Mutating a minibinder against a ribonuclease P protein

The starting design is a 94-residue minibinder that lays a sheet of four strands against the protein component of ribonuclease P from Sphingobacteriaceae. Every structure and outcome described here is computed, so all statements about binding are predictions and none is a measurement.

Target sequence: MNTFHKEERLCSRKYLDLLFKNGSSFLLYPFRISYLFVPEAAAFPAQIVINVAKKRYKRAVDRNLLKRRTREVYRLHKQEFLYQHLAQPDRQLLLAVQFVGKQKYAFPFLEKKLCAALKKLTTSLEDVQGS

Starting design: EYEVTEEEDVEVEKETKYGKIYADVEIVNVEPSEDTVTVITIAQLFDENDNFLNVVKVKEITLPKPVTKKELEEALKEFAREVLDAYEKKLENQ

Folding the sequences together gives this model.
Amino acid sequence: MNTFHKEERLCSRKYLDLLFKNGSSFLLYPFRISYLFVPEAAAFPAQIVINVAKKRYKRAVDRNLLKRRTREVYRLHKQEFLYQHLAQPDRQLLLAVQFVGKQKYAFPFLEKKLCAALKKLTTSLEDVQGS
Amino acid sequence: EYEVTEEEDVEVEKETKYGKIYADVEIVNVEPSEDTVTVITIAQLFDENDNFLNVVKVKEITLPKPVTKKELEEALKEFAREVLDAYEKKLENQ
């Protein structure tokens, strides 16, 4: 079942502050990924926020389309590319996905790149957690 | 009656002696209550070449109901200006 619950949304001021103050980040074009673990037992292993910069996309419909496409890619692929690699019951991942692309890329391109970004993220986490 | 949604965002530019800088502000959560609406917002800074300036700021903004679109946009723009002004001041104090 490919769902997306309210509790999977990163929307609290506290956790947003922590993520952007203390989180790590990397760029995998067209996405900038920011992430941070917090000591929180929660129903879902991660919370995500998706941002699209107004500077490149003046029309709100375009920004919302890109947000919806990115959210849909995440909804379809989060189990395989992220959640199954987050087997820590006492912590939760905070995740921000910023779209920084210069075009309104179609769904297949966004799908390829976001899945690659999530794979890069979990590969890095598995290396550290091997300790 | 205007309904506050996460679809509202603003961009404000500021001319500095180091070039133009831009703040994009977007809403990431809307928390309505009986008498108010609270929005959680993120501001991000860019230069005129679309380079991210590595500044992200978060603000919680509470507005009394009923909220107009103009009032929401001005609140978002004021946050944008605060972030732009702080960044410019940081550059001048280097």
């Amino acid at each position: 079942m490919n769902t997306f619950h309210k509790e999977e949304r990163l929307c609290s001021r506290k956790y947003l502050d922590l993520l952007f103050k203390n989180g790590s980040s990397f760029l995998l074009y067209p996405f900038r990924i920011s992430y941070l673990f917090v000591p929180e037992a929660a129903a879902f292993p991660a919370q995500i926020v998706i941002n699209v910069a107004k500077k490149r996309y003046k029309r709100a419909v375009d920004r919302n389309l890109l947000k919806r496409r990115t959210r849909e890619v995440y909804r379809l692929h989060k189990q395989e590319f992220l959640y199954q690699h987050l087997a820590q019951p006492d912590r939760q991942l905070l995740l921000a996905v910023q779209f920084v692309g210069k075009q309104k890329y179609a769904f297949p391109f966004l799908e390829k790149k976001l899945c690659a970004a999530l794979k890069k993220l979990t590969t890095s986490l598995e290396d550290v957690q091997g300790s | 009656e205007y309904e506050v949604t996460e679809e509202e965002d603003v961009e404000v530019e500021k001319e500095t002696k180091y070039g133009k800088i831009y703040a994009d502000v977007e809403i990431v959560n809307v928390e309505p209550s009986e008498d108010t609406v609270t929005v959680i917002t993120i501001a991000q800074l860019f230069d005129e070449n679309d380079n991210f300036l590595n500044v992200v700021k978060v603000k919680e903004i509470t507005l009394p109901k009923p909220v107009t679109k103009k009032e929401l946009e001005e609140a978002l723009k004021e946050f944008a200006r605060e972030v732009l002004d702080a960044y410019e001041k940081k550059l001048e104090n280097q």

The target site is rich in positive charge. The binder's Glu6, Asp9, Glu26 and Asp50 form salt bridges with its lysines and arginines, while Glu11, Tyr22, Asp24 and Phe46 gather around the target loop carrying Lys54 and Lys55. Nearby, the binder's Ile40, Ile42, Val56 and Val58 cover a target helix bearing Arg13, Leu16 and Phe20. Each trial mutates the incumbent, the best design so far, and is compared with it.

The first trial changes two residues on the binder's third strand, Ile40 to Val and Gln44 to Met. Ile40 rests against the target's Arg13, and Gln44 lies against and hydrogen-bonds to the target's Gln98. Predicted affinity decreases. Val40 only grazes the target's Cys11, Arg13 and Leu16, and Met44 stays against Gln98 without the hydrogen bond. Either the looser packing or the missing polar contact could be responsible.

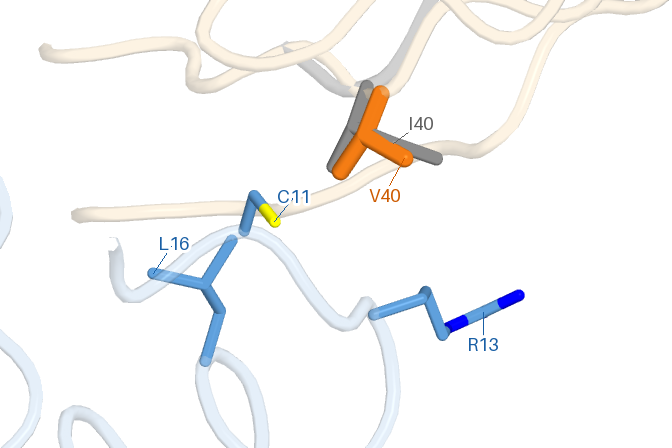
Ile40 to Val beside the target's Cys11, Arg13 and Leu16, with the old side chain in gray, the new one in orange and target residues in blue. The close-ups each come from a single predicted structure, whose polar contacts are dashed; the text goes by what most predictions agree on, which may be fewer bonds.

The second trial mutates Glu92 to Asp in the binder's helix, where the glutamate has no lasting contact with the target. Predicted affinity is essentially unchanged, and the starting design remains the incumbent. Asp92 is also out of contact, so little effect is reasonable for a swap that preserves the charge.

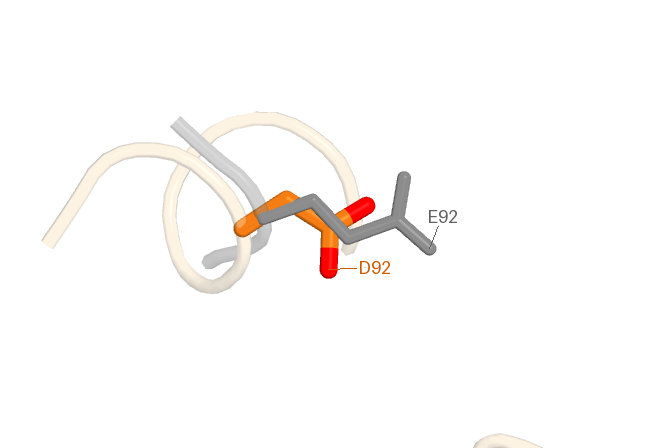
Glu92 to Asp, with no target residue near enough to be drawn.

The third trial combines Glu6 to Ser with Glu26 to Ile. Glu6, in a loop, forms a salt bridge with the target's Arg9. Glu26, on the second strand, forms one with the target's Lys67 and also lies against and hydrogen-bonds to its Asn51. The pair is expected to hurt. Ser6 makes no steady contact, and Ile26 keeps only the packing on Asn51. New hydrogen bonds, from binder Asn29 to target Arg9 and binder Gln44 to target Asn51, apparently cannot make up for removing acids from so basic a site.

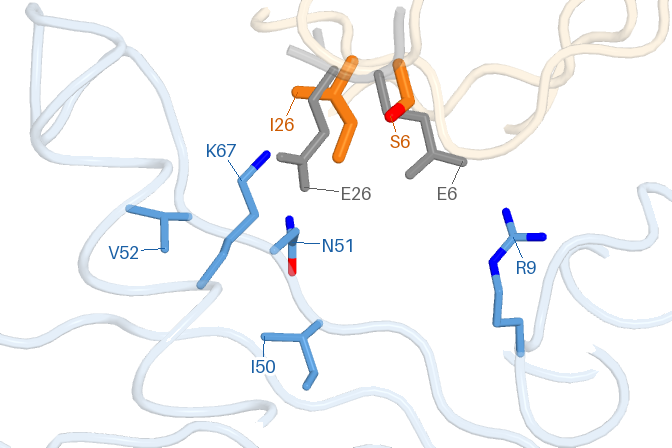
Glu26 to Ile and Glu6 to Ser, with the target's Arg9, Asn51 and Lys67 among the residues drawn.

The fourth trial makes a single mutation, Glu26 to Lys, at the same partner of the target's Asn51 and Lys67. Predicted affinity decreases. Lys26 lies along the target's Asn51 and Val52 and hydrogen-bonds to the Val52 backbone, but the salt bridge is gone and its positive charge sits close to the target's Arg63. Trading attraction for repulsion probably outweighs the new contacts.

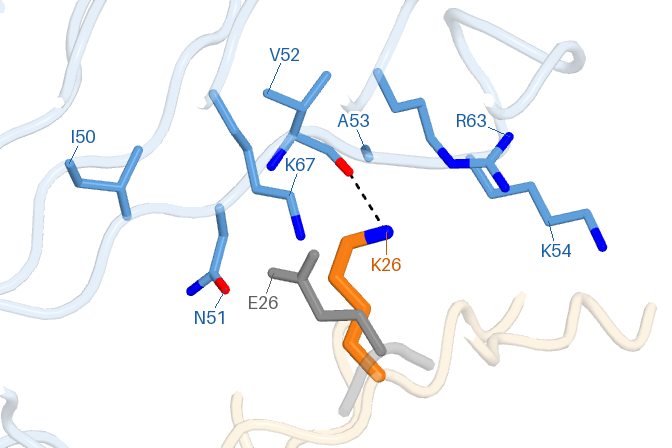
Glu26 to Lys near the target's Asn51, Val52, Arg63 and Lys67.

The fifth trial mutates Glu7 to Gly on the first strand, where the glutamate just brushes the target's Asn64. This is expected to help, and the Gly7 design becomes the incumbent. Gly7 itself only skims the target's Lys67, but other contacts shift. Binder Gln44 gains a hydrogen bond to target Asn51, binder Glu26 stops packing on that residue, and binder Asp9 trades its backbone hydrogen bond to target Lys54 for packing. Glycine may let the strand settle differently, though the contacts offer no clear explanation.

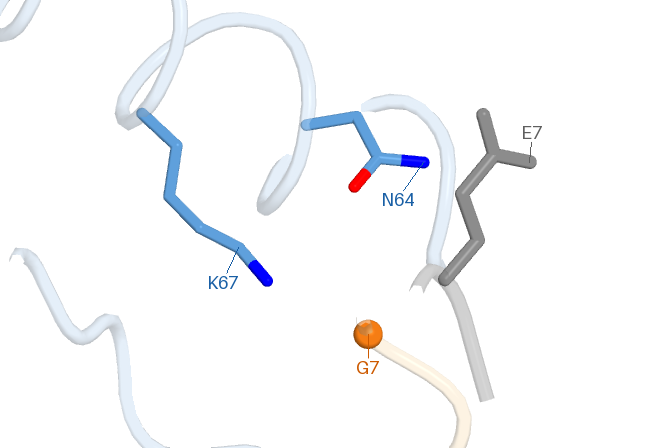
Glu7 to Gly beside the target's Asn64 and Lys67.

The sixth trial mutates Gln44 to Glu. In the incumbent, this glutamine hydrogen-bonds to the target's Asn51 and Gln98. Predicted affinity holds about level, so Gln44 stays. Glu44 bonds to the same partners, and binder Ile42 picks up packing on target Asn51. Hydrogen bonding seems to matter more here than charge.

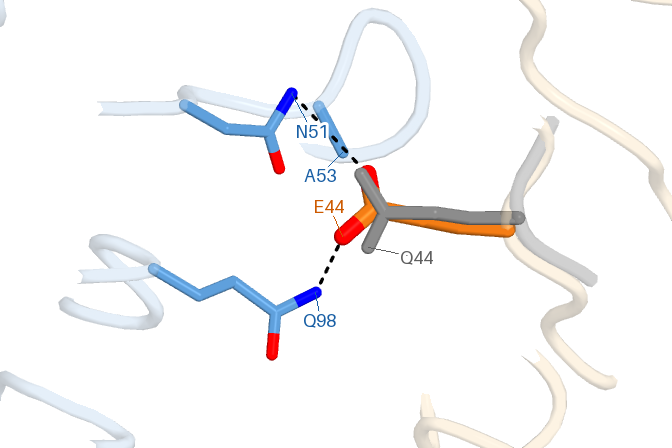
Gln44 to Glu with the target's Asn51, Ala53 and Gln98.

The seventh trial introduces two aromatic rings, Glu26 to Phe and Ile40 to Tyr. Glu26 bonds to the target's Asn51 and Lys67, and Ile40 leans on its Arg13. Predicted affinity decreases sharply. The binder can no longer be placed on the target with confidence, so no new contacts can be trusted. Losing the acid and crowding the interface are both plausible causes.

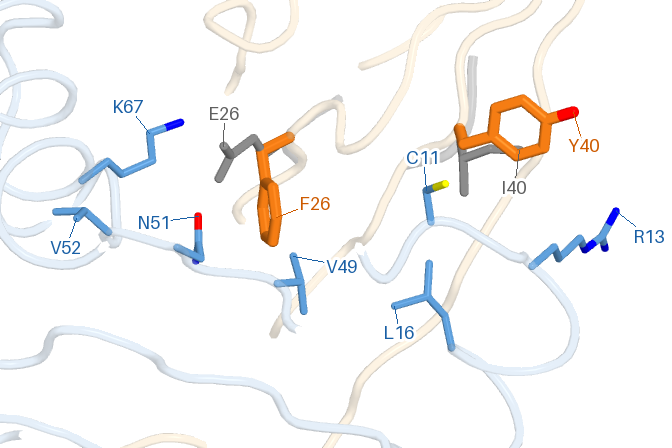
Glu26 to Phe and Ile40 to Tyr, with the target's Arg13, Leu16, Asn51 and Lys67 among the residues drawn.

The eighth trial pairs Gly7 to Glu with Glu11 to Ala, both on the first strand. Gly7 lightly touches the target's Lys67. Glu11 lies against the target's Lys55, hydrogen-bonds to its backbone and forms a salt bridge with the target's Lys58. Together they are expected to hurt. Glu7 finds no steady partner, Ala11 merely rests on target Lys54, and binder Glu26 and Gln44 both lose their hydrogen bonds to target Asn51. The weakened hold on the lysine loop probably contributes, but the trial also undoes the favorable Gly7.

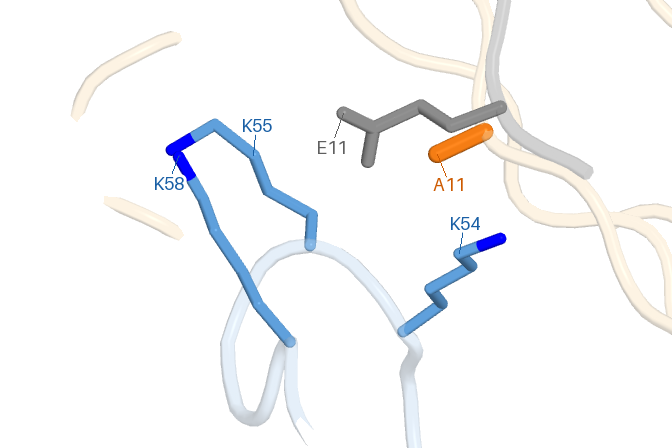
Glu11 to Ala beside the target's Lys54, Lys55 and Lys58.

The ninth trial makes Ile40 to Val on the third strand and Val56 to Ile on the fourth. The old side chains sit against the target's Arg13 and Phe20, respectively. Predicted affinity increases, and both mutations join Gly7 in the incumbent. Each new residue keeps its predecessor's partner. Moving a methyl group's worth of bulk may improve the fit over the target helix, although neither mutation can be credited alone. Val40 is evidently acceptable in this setting, which casts some suspicion on Met44 in the first trial.

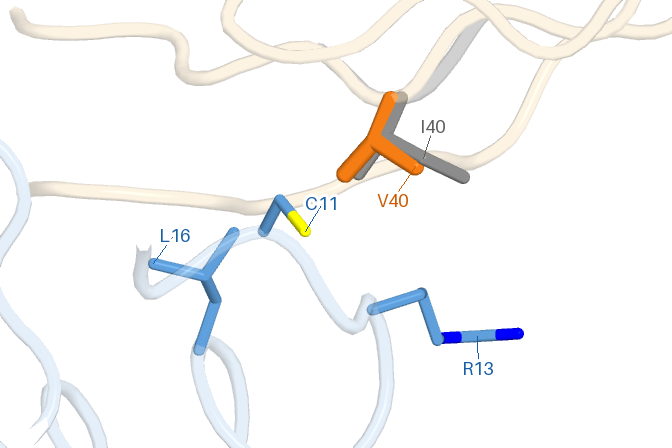
Ile40 to Val with the target's Cys11, Arg13 and Leu16.

The tenth trial combines Tyr22 to Trp with Gln44 to Met. Tyr22, on the second strand, lies against the target's Lys55, and Gln44 hydrogen-bonds to its Asn51 and Gln98. Predicted affinity decreases. Trp22 keeps the lysine contact, while Met44 touches Gln98 without any hydrogen bond, and binder Val58 loses contact with target Asp17. Both designs containing Met44 fare worse, which suggests that this position needs a polar group, though methionine is not tested alone.

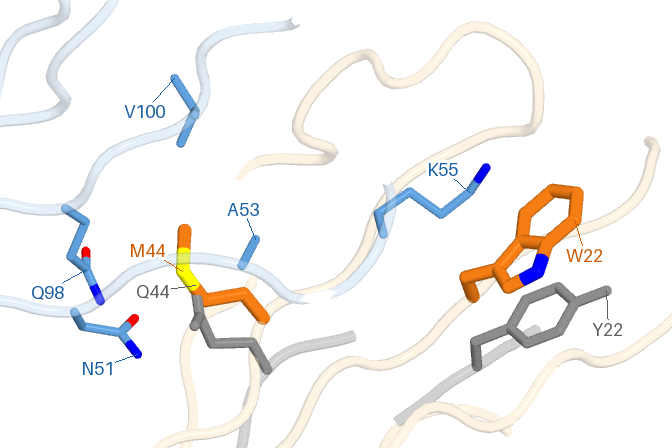
Gln44 to Met and Tyr22 to Trp, with the target's Asn51, Ala53, Lys55, Gln98 and Val100.

The eleventh trial makes Gly7 to Glu and Glu71 to Asp. Gly7 is in faint contact with the target's Lys67, and Glu71, in the binder's helix, has no steady contact. These mutations are expected to hurt. Glu7 just reaches target Asn64 and Asp71 stays clear of the target. The hydrogen bonds from binder Asn29 to target Arg9 and binder Gln44 to target Asn51 disappear. Since the fifth trial isolates a preference for glycine, its reversal is the likelier cause.

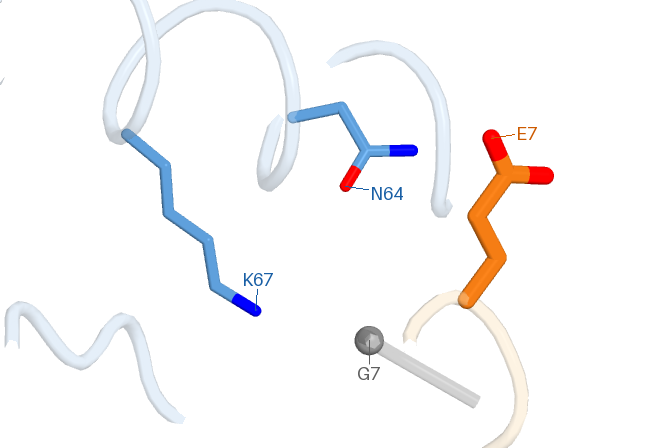
Gly7 to Glu near the target's Asn64 and Lys67.

The twelfth trial mutates Tyr22 to Glu and Phe46 to Tyr. Both rings lie against the target's Lys55, and Phe46, on the third strand, also covers its Ala53. Predicted affinity decreases. Yet Glu22 adds a salt bridge to Lys55, and Tyr46 adds a hydrogen bond to target Gln98, with both keeping their packing. The cost may lie with binder Glu11, which loses its packing and backbone hydrogen bond at target Lys55. An aromatic face against the lysine's long carbon chain may also be worth more than another exposed salt bridge.

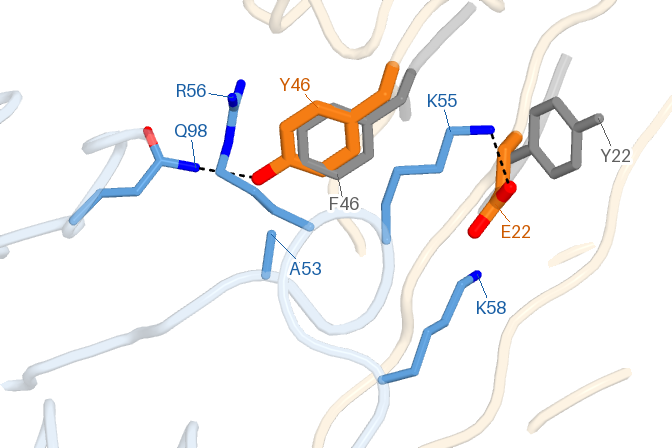
Phe46 to Tyr and Tyr22 to Glu, with the target's Ala53, Lys55, Arg56, Lys58 and Gln98.

The thirteenth trial joins Tyr22 to Trp with Asn54 to Gly. Tyr22 flanks the target's Lys55, while Asn54, in a binder loop, only grazes the target's Arg32. The combination is expected to hurt badly. Trp22 still meets Lys55 and Gly54 has no steady contact, but binder Asp24 loses both its packing on target Lys55 and its hydrogen bond to that backbone. So large a drop may reflect a change in the binder's shape that disturbs this grip.

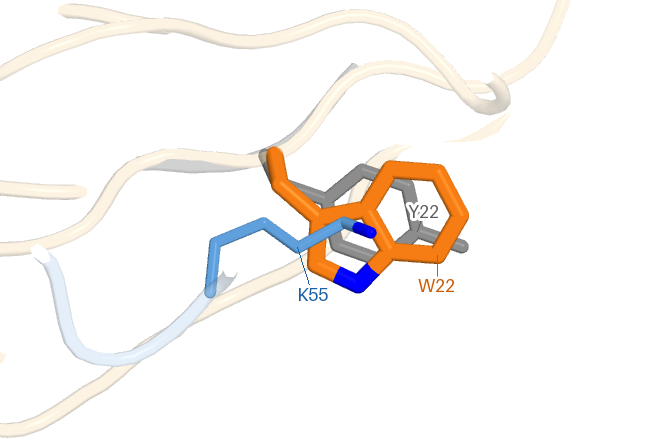
Tyr22 to Trp beside the target's Lys55.

The fourteenth trial changes first-strand neighbors, Val10 to Ser and Glu11 to Ala. Val10 brushes the target's Lys54, and Glu11 engages its Lys55 and Lys58. Predicted affinity decreases. Both new residues make only glancing contact with Lys54, and binder Phe46 comes away from target Lys55. Losing the bonds of Glu11 is a likely cause, although serine also favors a strand less than valine does.

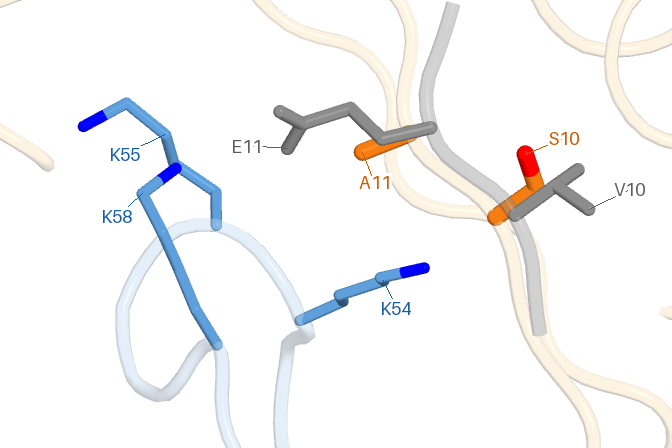
Glu11 to Ala and Val10 to Ser, with the target's Lys54, Lys55 and Lys58.

The fifteenth trial makes Tyr22 to Trp and Ile27 to Val, both on the second strand. Tyr22 sits against the target's Lys55, and Ile27 has no lasting target contact. The pair is expected to help, and both enter the incumbent. Trp22 stays against Lys55, Val27 remains out of contact, and binder Asp50 stops packing on that lysine. The broader ring may cover the lysine better, or valine may adjust the binder's own packing; the contacts cannot tell which. The earlier losses with Trp22 may therefore come from the accompanying mutations.

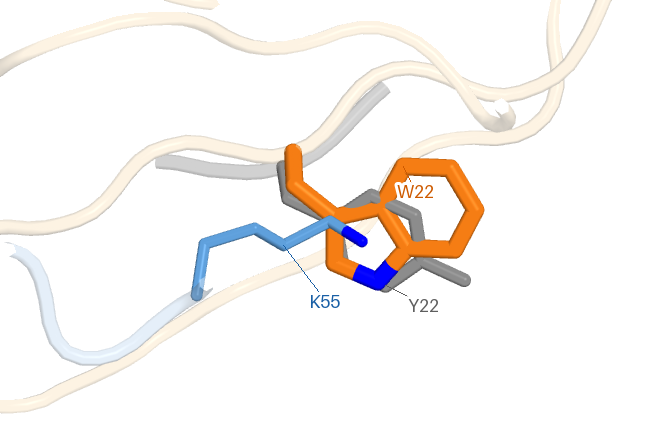
Tyr22 to Trp shown with the target's Lys55.

The sixteenth trial changes two binder loop residues, Ser33 to Gly and Asn54 to Gly. Neither is in steady contact with the target in the incumbent. Predicted affinity decreases steeply. The glycines make no steady contact either, but binder Asp24 again loses its packing and backbone hydrogen bond at target Lys55. Gly54 is common to both trials with this pattern, so Asn54 may help hold the binder in shape, though that mutation is never made alone.

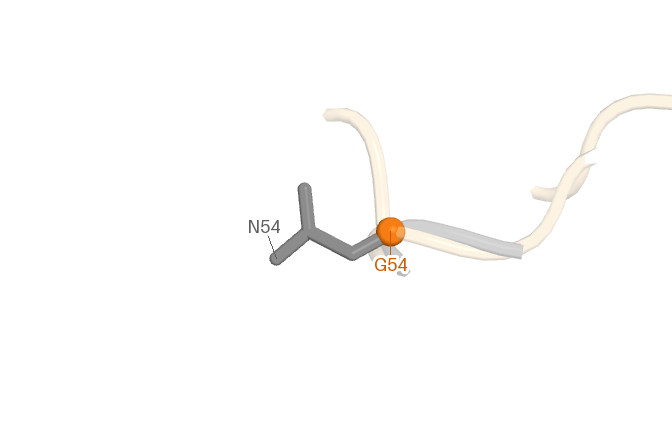
Asn54 to Gly, with no target residue close enough to be drawn.

The best design overall comes from the fifteenth trial and carries Glu7 to Gly, Tyr22 to Trp, Ile27 to Val, Ile40 to Val and Val56 to Ile. Its interface is modelled with confidence, and its predicted affinity is far higher than that of the starting design.

Final design: EYEVTEGEDVEVEKETKYGKIWADVEVVNVEPSEDTVTVVTIAQLFDENDNFLNVIKVKEITLPKPVTKKELEEALKEFAREVLDAYEKKLENQ

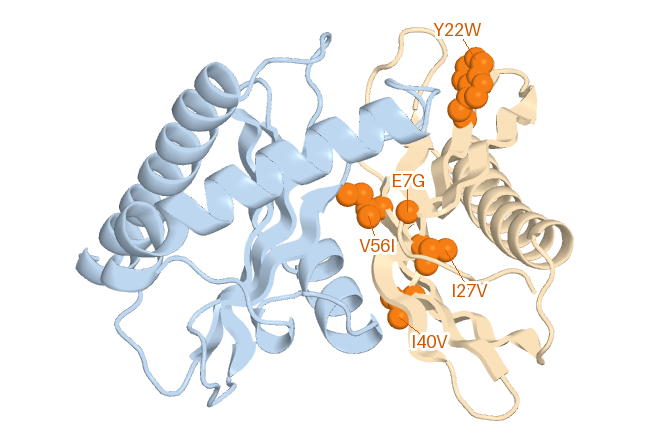
The whole final complex, with the target in pale blue, the binder in pale orange and side chains that differ from the start as orange spheres.

Against this target, the predictions favor acids placed where they have specific partners: binder Glu6 at target Arg9, Asp9 at target Lys54 and Arg63, Glu11 at target Lys58, Glu26 at target Lys67, and Asp50 at target Lys55. They favor enclosing that Lys55 with aromatic rings at binder positions 22 and 46, while binder Glu11 and Asp24 hydrogen-bond to its backbone. Binder position 44 does well with Gln or Glu reaching the target's Asn51 and Gln98, and position 7 does better with Gly than Glu. Branched aliphatic residues at binder positions 40, 42, 56 and 58 suit the target helix around Arg13, Leu16 and Phe20.

The predictions argue against a positive charge at binder position 26. With less certainty, because these mutations come in pairs, they also argue against a hydrophobic residue there, Ala at 11, Glu at 22, Met at 44, Tyr at 40 and especially Gly at 54, even though that loop position hardly meets the target.